A lone tryptophan near the end of a Bacillus holin was the centerpiece of the site that a 122-residue nanobody covered in this design run. Every structure described here was computed, and every statement about binding is a prediction drawn from those structures, with nothing measured.

Target sequence: MIEITVMIGIVVGLSQIGKTIGLQTKYVPLLNLTLGIMLGVLFLDGDTKANVFQGIIIGVLVQKIYKTWTY

Starting nanobody: QVQLQESGGGLVQAGDSLRLSCTTSGSIADILVMGWFRQAPGEEREFGASIFPLGLTNYADSVKGRFTISRDNAKNTVYLQMNSLKAEDTAVYYCAADFLDDVSDPEKRTYWGQGTQVTVSS

Modelled complex:
């Protein structure tokens, strides 16, 4: 089972890769949200609705962290 | 309440190195990200460096190649190794950390240290 802090690190890392290969900055929030939902559904240990909800929360949190802590 | 304690600042000559340390009162495993910001006199606080769980690091362009951020989980400590210091690096350096507040609440919680002065004379 993947820890939430590790899931957050993975999403940030993938979003940084996306920007490096040419994804425009305006799409990074969508990427963060999409990745959060995907990881929530795939790796959280709950029913589907709960996993989607937690994935959205993870994606929103990642976007706030990404904005503050990446250059 | 989590507390961050910086140390290692001081007065040095241009070209010298310093290592800043930041020790947390909480478990570093609960930290989403830690890093360093700096504020020069008359300037707004600016991002310096960050380190994420899995070891992903980010640096501002102005310090990339000269500064290195690292962490020691056993000591709950994050380090900023500052090499090839320039007068432009003179600032108060702040350690900061975001902790997971509650998975059901998306608000992150940012904690700040007191700041440590780094002065680089030319």
């Amino acid at each position: 089972m993947i820890e939430i802090t590790v899931m957050i690190g993975i999403v940030v890392g993938l979003s940084q890769i996306g920007k490096t290969i040419g994804l425009q900055t305006k799409y990074v929030p969508l990427l963060n949200l999409t990745l959060g939902i995907m990881l929530g559904v795939l790796f959280l240990d709950g029913d589907t609705k709960a996993n989607v909800f937690q994935g959205i929360i993870i994606g929103v949190l990642v976007q706030k962290i990404y904005k503050t802590w990446t250059y | 309440q989590v507390q961050l304690q910086e140390s290692g600042g001081g007065l040095v000559q241009a070209g010298d190195s310093l290592r800043l340390s930041c020790t947390t009162s909480g478990s570093i495993a609960d930290i989403l990200v830690m890093g360093w910001f700096r504020q020069a006199p008359g300037e707004e606080r600016e991002f310096g460096a960050s380190i994420f769980p899995l070891g992903l690091t980010n640096y501002a362009d102005s310090v990339k190649g000269r500064f290195t951020i690292s962490r020691d989980n056993a000591k709950n400590t994050v380090y900023l190794q500052m090499n090839s210091l320039k007068a432009e690096d003179t600032a108060v350096y702040y350690c900061a950390a975001d902790f997971l507040d509650d998975v059901s609440d998306p608000e992150k919680r940012t904690y700040w240290g007191q700041g440590t002065q780094v002065t680089v004379s030319s």

Residues are numbered sequentially along each chain, without an antibody numbering scheme. The tryptophan, target W69, was initially surrounded by nanobody V33, F37, F47, S50, F52, A96 and D98. D98 hydrogen-bonded to it, and S50 to its backbone. Elsewhere, CDR2 lay against the target's early helical stretch around T5, V6 and V12, while CDR3 reached target I4, I57, L61, K64 and I65. Each variant was compared with the parent, meaning the best design up to that point.

The replacement P106A, in CDR3, was predicted to boost binding greatly. The proline had rested on target I57 alone. Alanine kept that contact, added V60 and L61, and made a backbone hydrogen bond to K64. Nanobody L54, D98 and L100 also picked up target I10, I65 and L61, respectively. Proline restricts the backbone and lacks an amide hydrogen, so removing its ring may have let the loop settle closer to the helix. This variant became the parent.

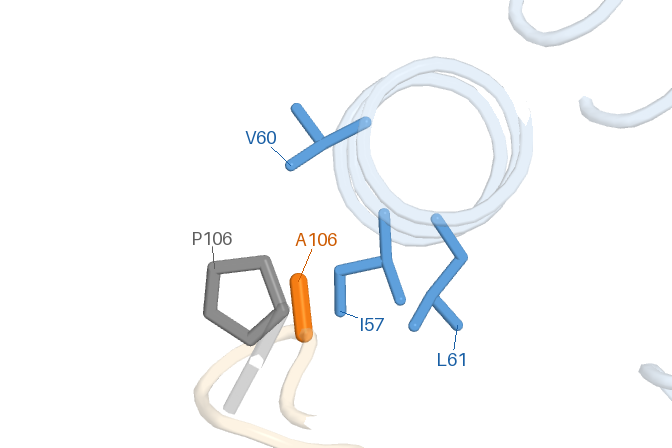
P106A beside target I57, V60 and L61, with the old side chain gray, the new one orange and the target's residues blue. Here and below, any dashes link polar atoms that lie close in one sampled model; the description keeps to bonds found in a majority of the models.

D98M, also in CDR3, was predicted to be very harmful. Methionine still lay against target I65 and W69, but the aspartate's hydrogen bond to W69 disappeared, and nanobody L54, D61 and A106 each lost a contact. A greasy side chain was apparently no substitute for a short, charged one beside the tryptophan. D98 stayed.

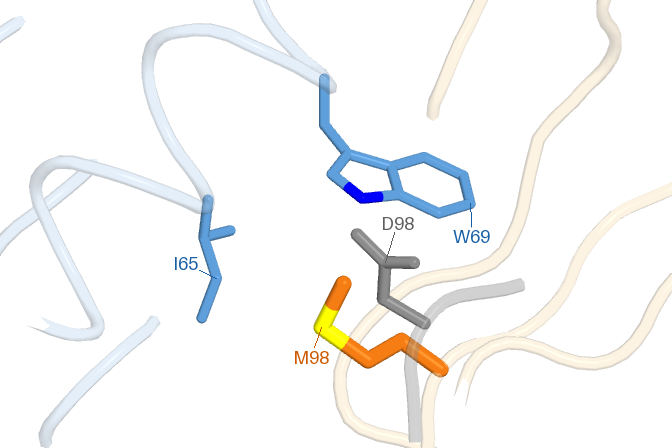
D98M with target I65 and W69.

With F52W in CDR2, predicted binding diminished sharply. Phenylalanine had touched target V12, I65, W69 and T70, and tryptophan traded T70 for Y66. Despite some added contacts nearby, nanobody S50 lost its hydrogen bond to the W69 backbone, and N58 lost both its bond to target Q16 and its contact with T70. The larger ring probably crowded a closely fitted region, and it was not kept.

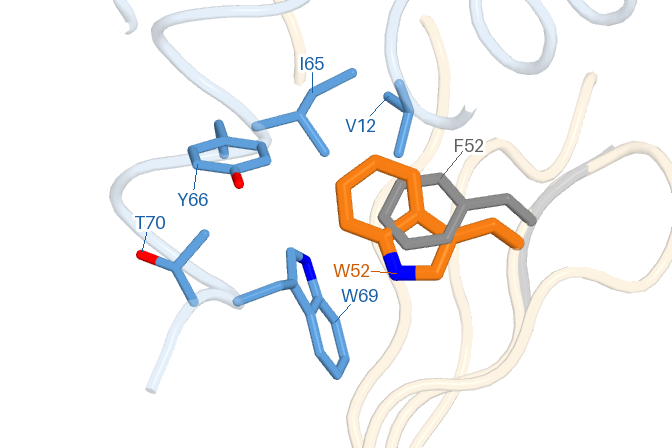
F52W among target V12, I65, Y66, W69 and T70.

Y59F was predicted to be harmless, leaving binding about the same. This CDR2 residue only grazed target Y71 with or without its hydroxyl, which suggests that the group did little at the interface. The parent kept its tyrosine.

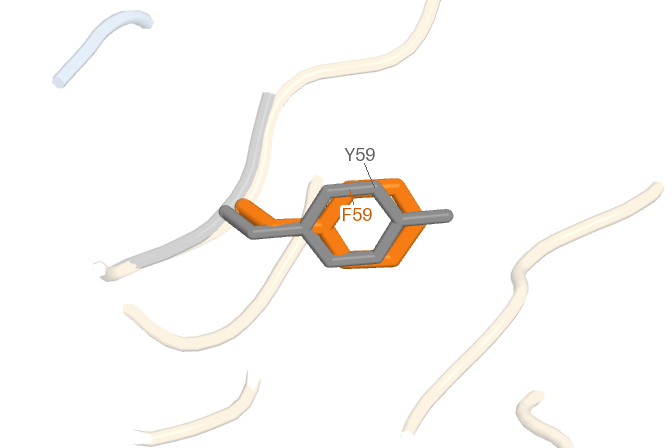
Y59F, with no target residue near enough to be drawn.

Made together, L56Y in CDR2 and L100N in CDR3 were predicted to diminish binding severely. The leucines had leaned on target V12 and L61, respectively, whereas the tyrosine hardly reached V12 and the asparagine merely brushed I4. Nanobody N58 also exchanged its hydrogen bond to target Q16 for one to the Y71 backbone. Two hydrophobic contacts had faded at once, so the cost could not be assigned to either replacement. Both were dropped.

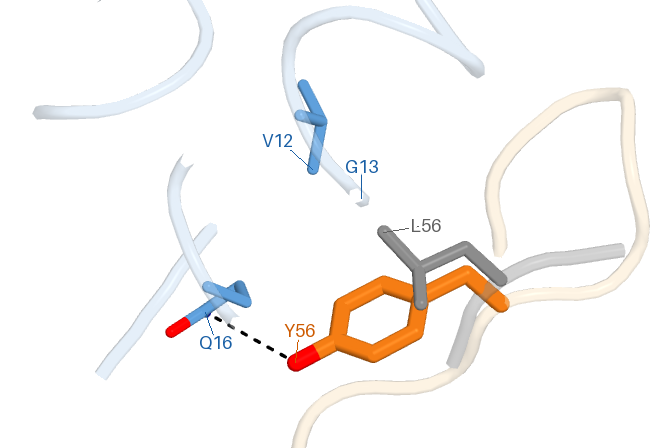
L56Y near target V12, G13 and Q16.

A29N, in CDR1, made no appreciable difference to predicted binding. Both alanine and asparagine hydrogen-bonded to target T5 through the backbone, an interaction that need not depend on the side chain. The parent was unchanged.

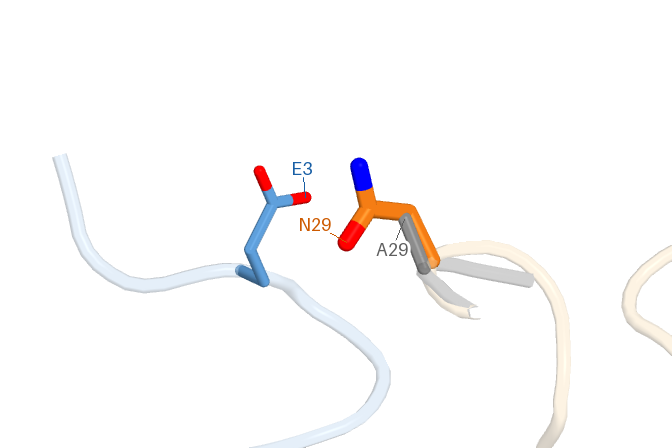
A29N near target E3.

Two positions along, I31L was predicted to be harmful. Neither isomer made more than glancing contact with target T5, though nanobody D98 lost its contact with target I65. The contacts offered little explanation; moving the side chain's branch point may have altered how CDR1 was supported. Isoleucine was retained.

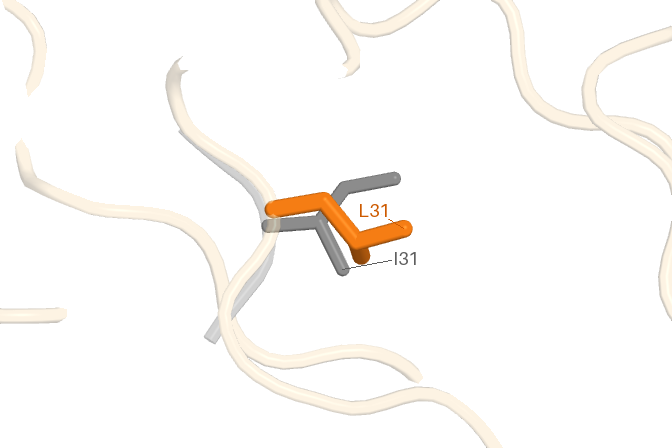
I31L, with no target residue within drawing range.

L56V was predicted to boost binding. Leucine had sat on target V12, and the shorter valine sat on G13 instead. Nanobody P53 gained target G9, although K108 lost target K64. Glycines leave shallow, open patches on a helix, and a compact hydrophobic residue may have let CDR2 fit this one more closely. The new parent carried both P106A and L56V.

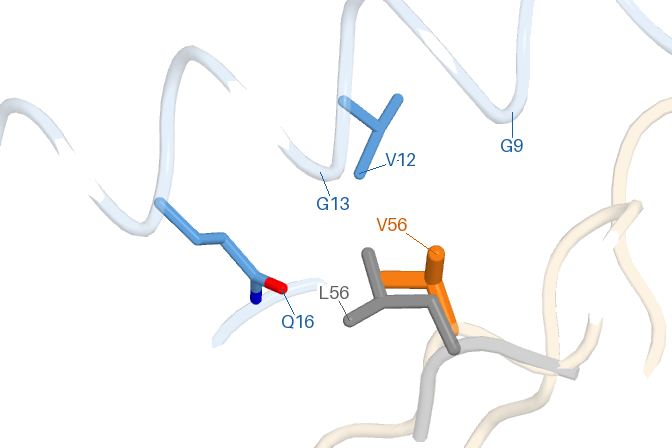
L56V facing target G9, V12, G13 and Q16.

For P53T, in CDR2, the prediction was a steep loss of binding. Proline had covered target T5 and G9, while threonine found no lasting partner. The neighboring nanobody F52 came away from target W69 and T70, and S50 lost its hydrogen bond to the W69 backbone. The proline ring may therefore have shaped the loop as well as touching the helix. It stayed in place.

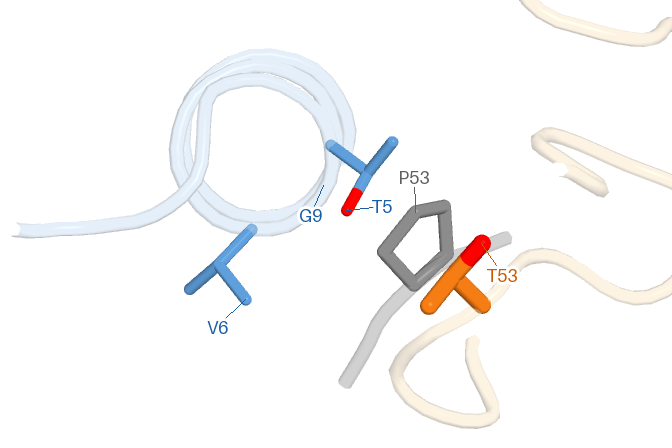
P53T with target T5, V6 and G9.

The pair V56T and L100V was predicted to be strongly harmful. Threonine, close to valine in size but polar, moved from target G13 to V12. At position 100, valine failed to hold the leucine's contact with target L61 or any other. Added polarity in CDR2 or reduced reach in CDR3 could have been responsible, and neither replacement was carried forward.

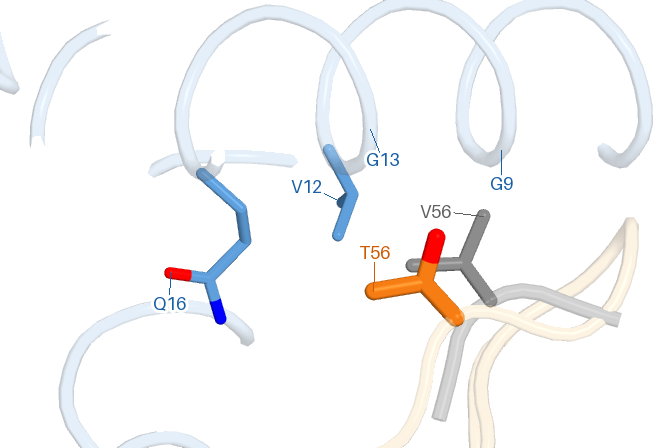
V56T facing target G9, V12, G13 and Q16.

Combining D30T in CDR1 with S104G in CDR3 was predicted to diminish binding. Before and after, position 30 only skimmed target T5, and position 104 only skimmed F53 and I57. Nanobody V103 lost target I4, while V33 and K108 each gained a contact. Glycine might have loosened CDR3, but the contacts did not clearly explain the result or separate the two replacements. The parent stood.

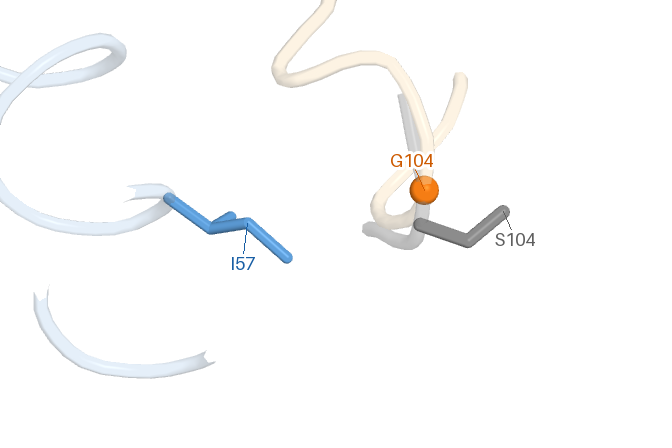
S104G near target I57.

P53A was predicted to do considerable harm. Alanine gave up the proline's contacts with target T5 and G9 and made no stable ones of its own. Nanobody F52 again parted from target W69, and V103 from I4. Being small and nonpolar was evidently not enough here, so the variant was set aside.

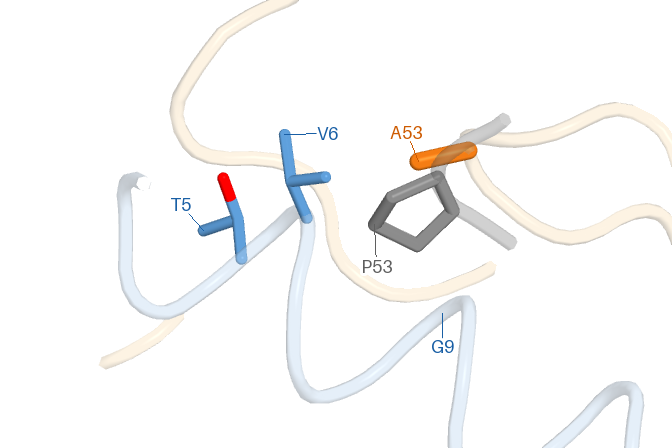
P53A with target T5, V6 and G9.

A large drop in predicted binding also followed P53Y. Tyrosine reached target V6 in place of T5 and G9, and nanobody L54 shifted from V6 to G9. S50 lost its hydrogen bond to the W69 backbone, which a new bond from nanobody K108 to target T68 did not offset. Polar, small and aromatic replacements had all separated F52 from target W69, supporting the idea that proline held CDR2 in a useful shape. P53 remained.

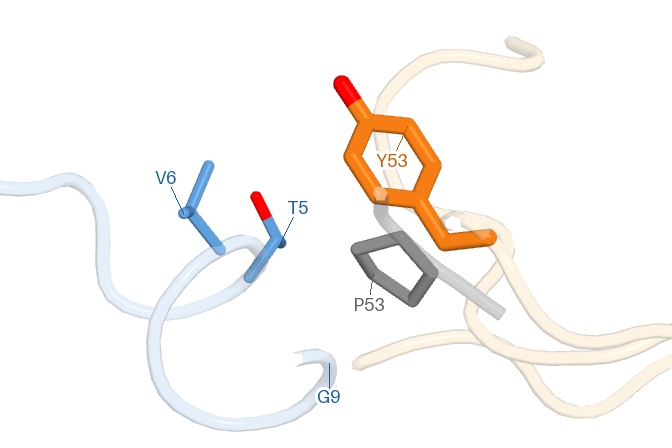
P53Y with target T5, V6 and G9.

Next door, L54S was predicted to be harmful. Leucine had spanned target V6 and I10, whereas serine sat against G9 and hydrogen-bonded to its backbone. Nanobody F52 lost target T70, and L32 lost I65. The new bond seemed a poor exchange for covering two hydrophobic side chains, and leucine was kept.

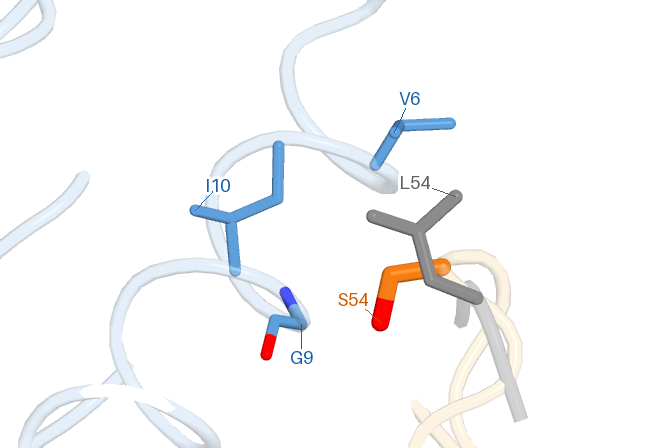
L54S beside target V6, G9 and I10.

V33I, in CDR1, was predicted to diminish binding markedly. Isoleucine preserved the valine's contact with target W69 and added I65, while nanobody L32 gained target T5 and I8. However, framework residues A60 and D61 both left target Y71, and P53 left G9. One extra carbon near the tryptophan may have shifted how the whole nanobody sat. The parent kept valine.

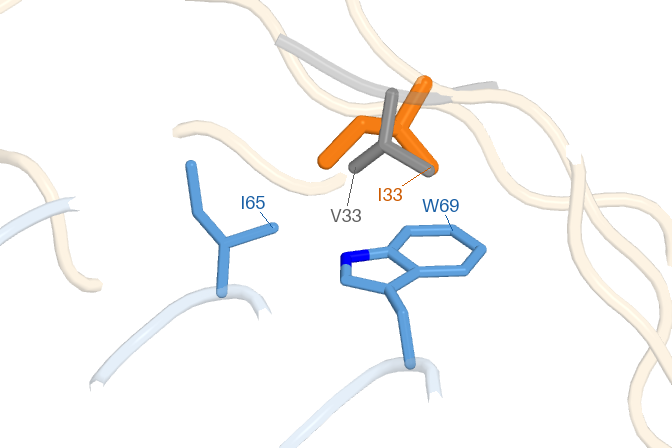
V33I against target I65 and W69.

L32K in CDR1, together with D98A, was predicted to be highly harmful. In the parent, both positions had touched target I65, and D98 had also contacted and hydrogen-bonded to W69. The variant could not be placed reliably on the target, so its contacts were unknown. A charge beside a hydrophobic patch and the removal of the aspartate were both plausible causes. Neither replacement was adopted.

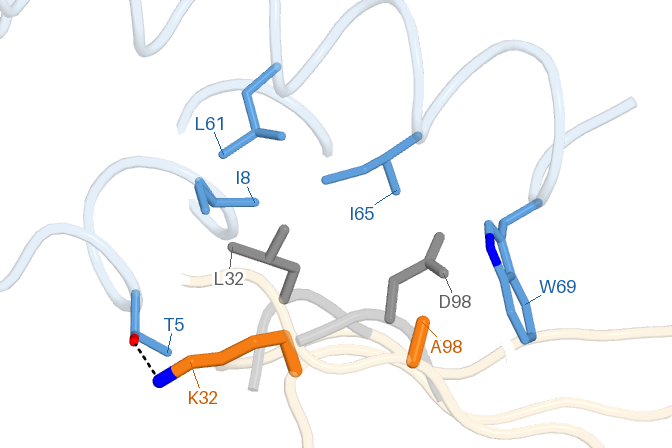
L32K and D98A with target T5, I8, L61, I65 and W69.

Two adjacent CDR3 replacements, V103F and S104Y, were predicted to be helpful. Valine had touched target I4 and I57, and phenylalanine extended this to Q54, I58 and L61. Tyrosine lay against target F53 and I57, which serine had scarcely reached. Nanobody A106 lost I57, and E107 lost a salt bridge with target K64. Broader coverage of this largely hydrophobic helix face probably outweighed those losses, though neither ring was tested alone. Both entered the parent.

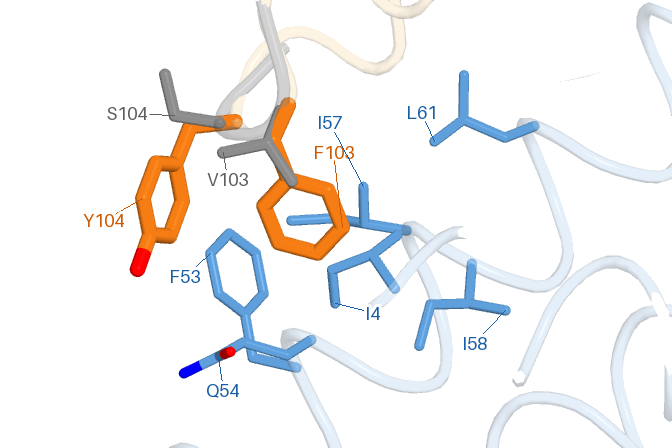
V103F and S104Y with target I4, F53, Q54, I57, I58 and L61.

D98N was predicted to diminish binding greatly. Asparagine kept the contact and hydrogen bond with target W69 but lost I65. Nanobody L100 also left target L61, Y104 left F53, and N58 lost its hydrogen bond to the Y71 backbone. A hydrogen bond to the tryptophan was thus insufficient by itself. As with methionine, the missing negative charge may have mattered, although the contacts did not show how. Aspartate was retained.

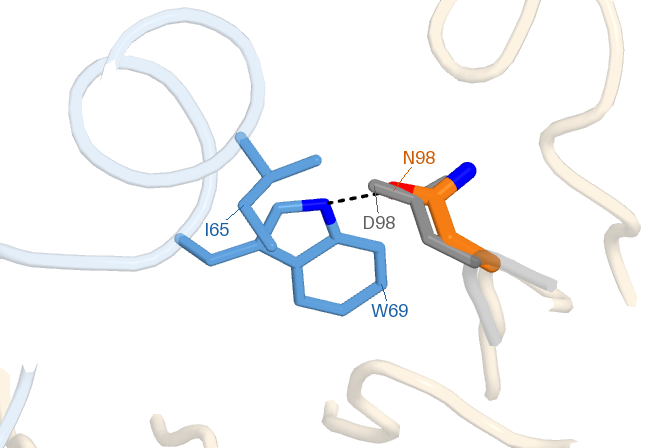
D98N with target I65 and W69.

The best design overall carried L56V, V103F, S104Y and P106A. Its modelled interface was confident, and it was predicted to bind far better than the starting nanobody.

Final nanobody: QVQLQESGGGLVQAGDSLRLSCTTSGSIADILVMGWFRQAPGEEREFGASIFPLGVTNYADSVKGRFTISRDNAKNTVYLQMNSLKAEDTAVYYCAADFLDDFYDAEKRTYWGQGTQVTVSS

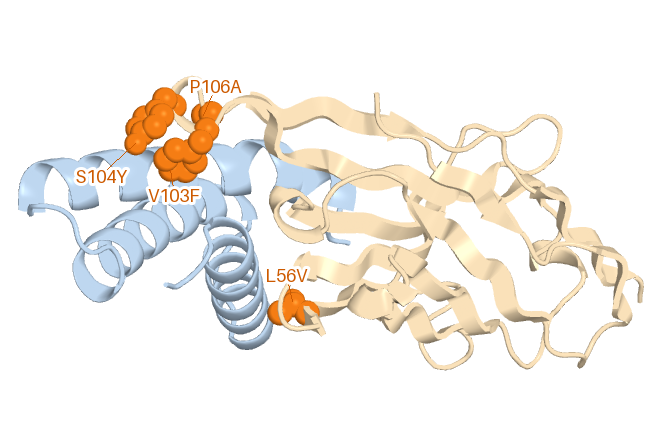
The whole final complex, with the target pale blue, the nanobody pale orange and side chains that differ from the start shown as orange spheres.

The predictions favored a binder that enclosed target W69 snugly, with valine at 33, phenylalanine at 52 and aspartate at 98, while S50 bonded to the tryptophan's backbone and F37, F47 and A96 completed the enclosure. Along the target's early helix, they favored proline at 53 over T5 and G9, leucine at 54 over V6 and I10, and a compact valine at 56 over G13. Along the helix from target F53 to I65, they favored alanine over proline at 106 and the aromatic pair at 103 and 104. Leucines at 32 and 100 covered target I65 and L61, though they were only ever replaced alongside another residue.

The predictions argued against enlarging binder positions 33 or 52, neutralizing D98, replacing P53, or trading the hydrophobic reach of L54 for a small polar group. Even with little direct contact, position 31 was better left as isoleucine, whereas 29 and 59 tolerated the replacements tried. Added hydrophobic coverage was favored when the fit around target W69 stayed intact.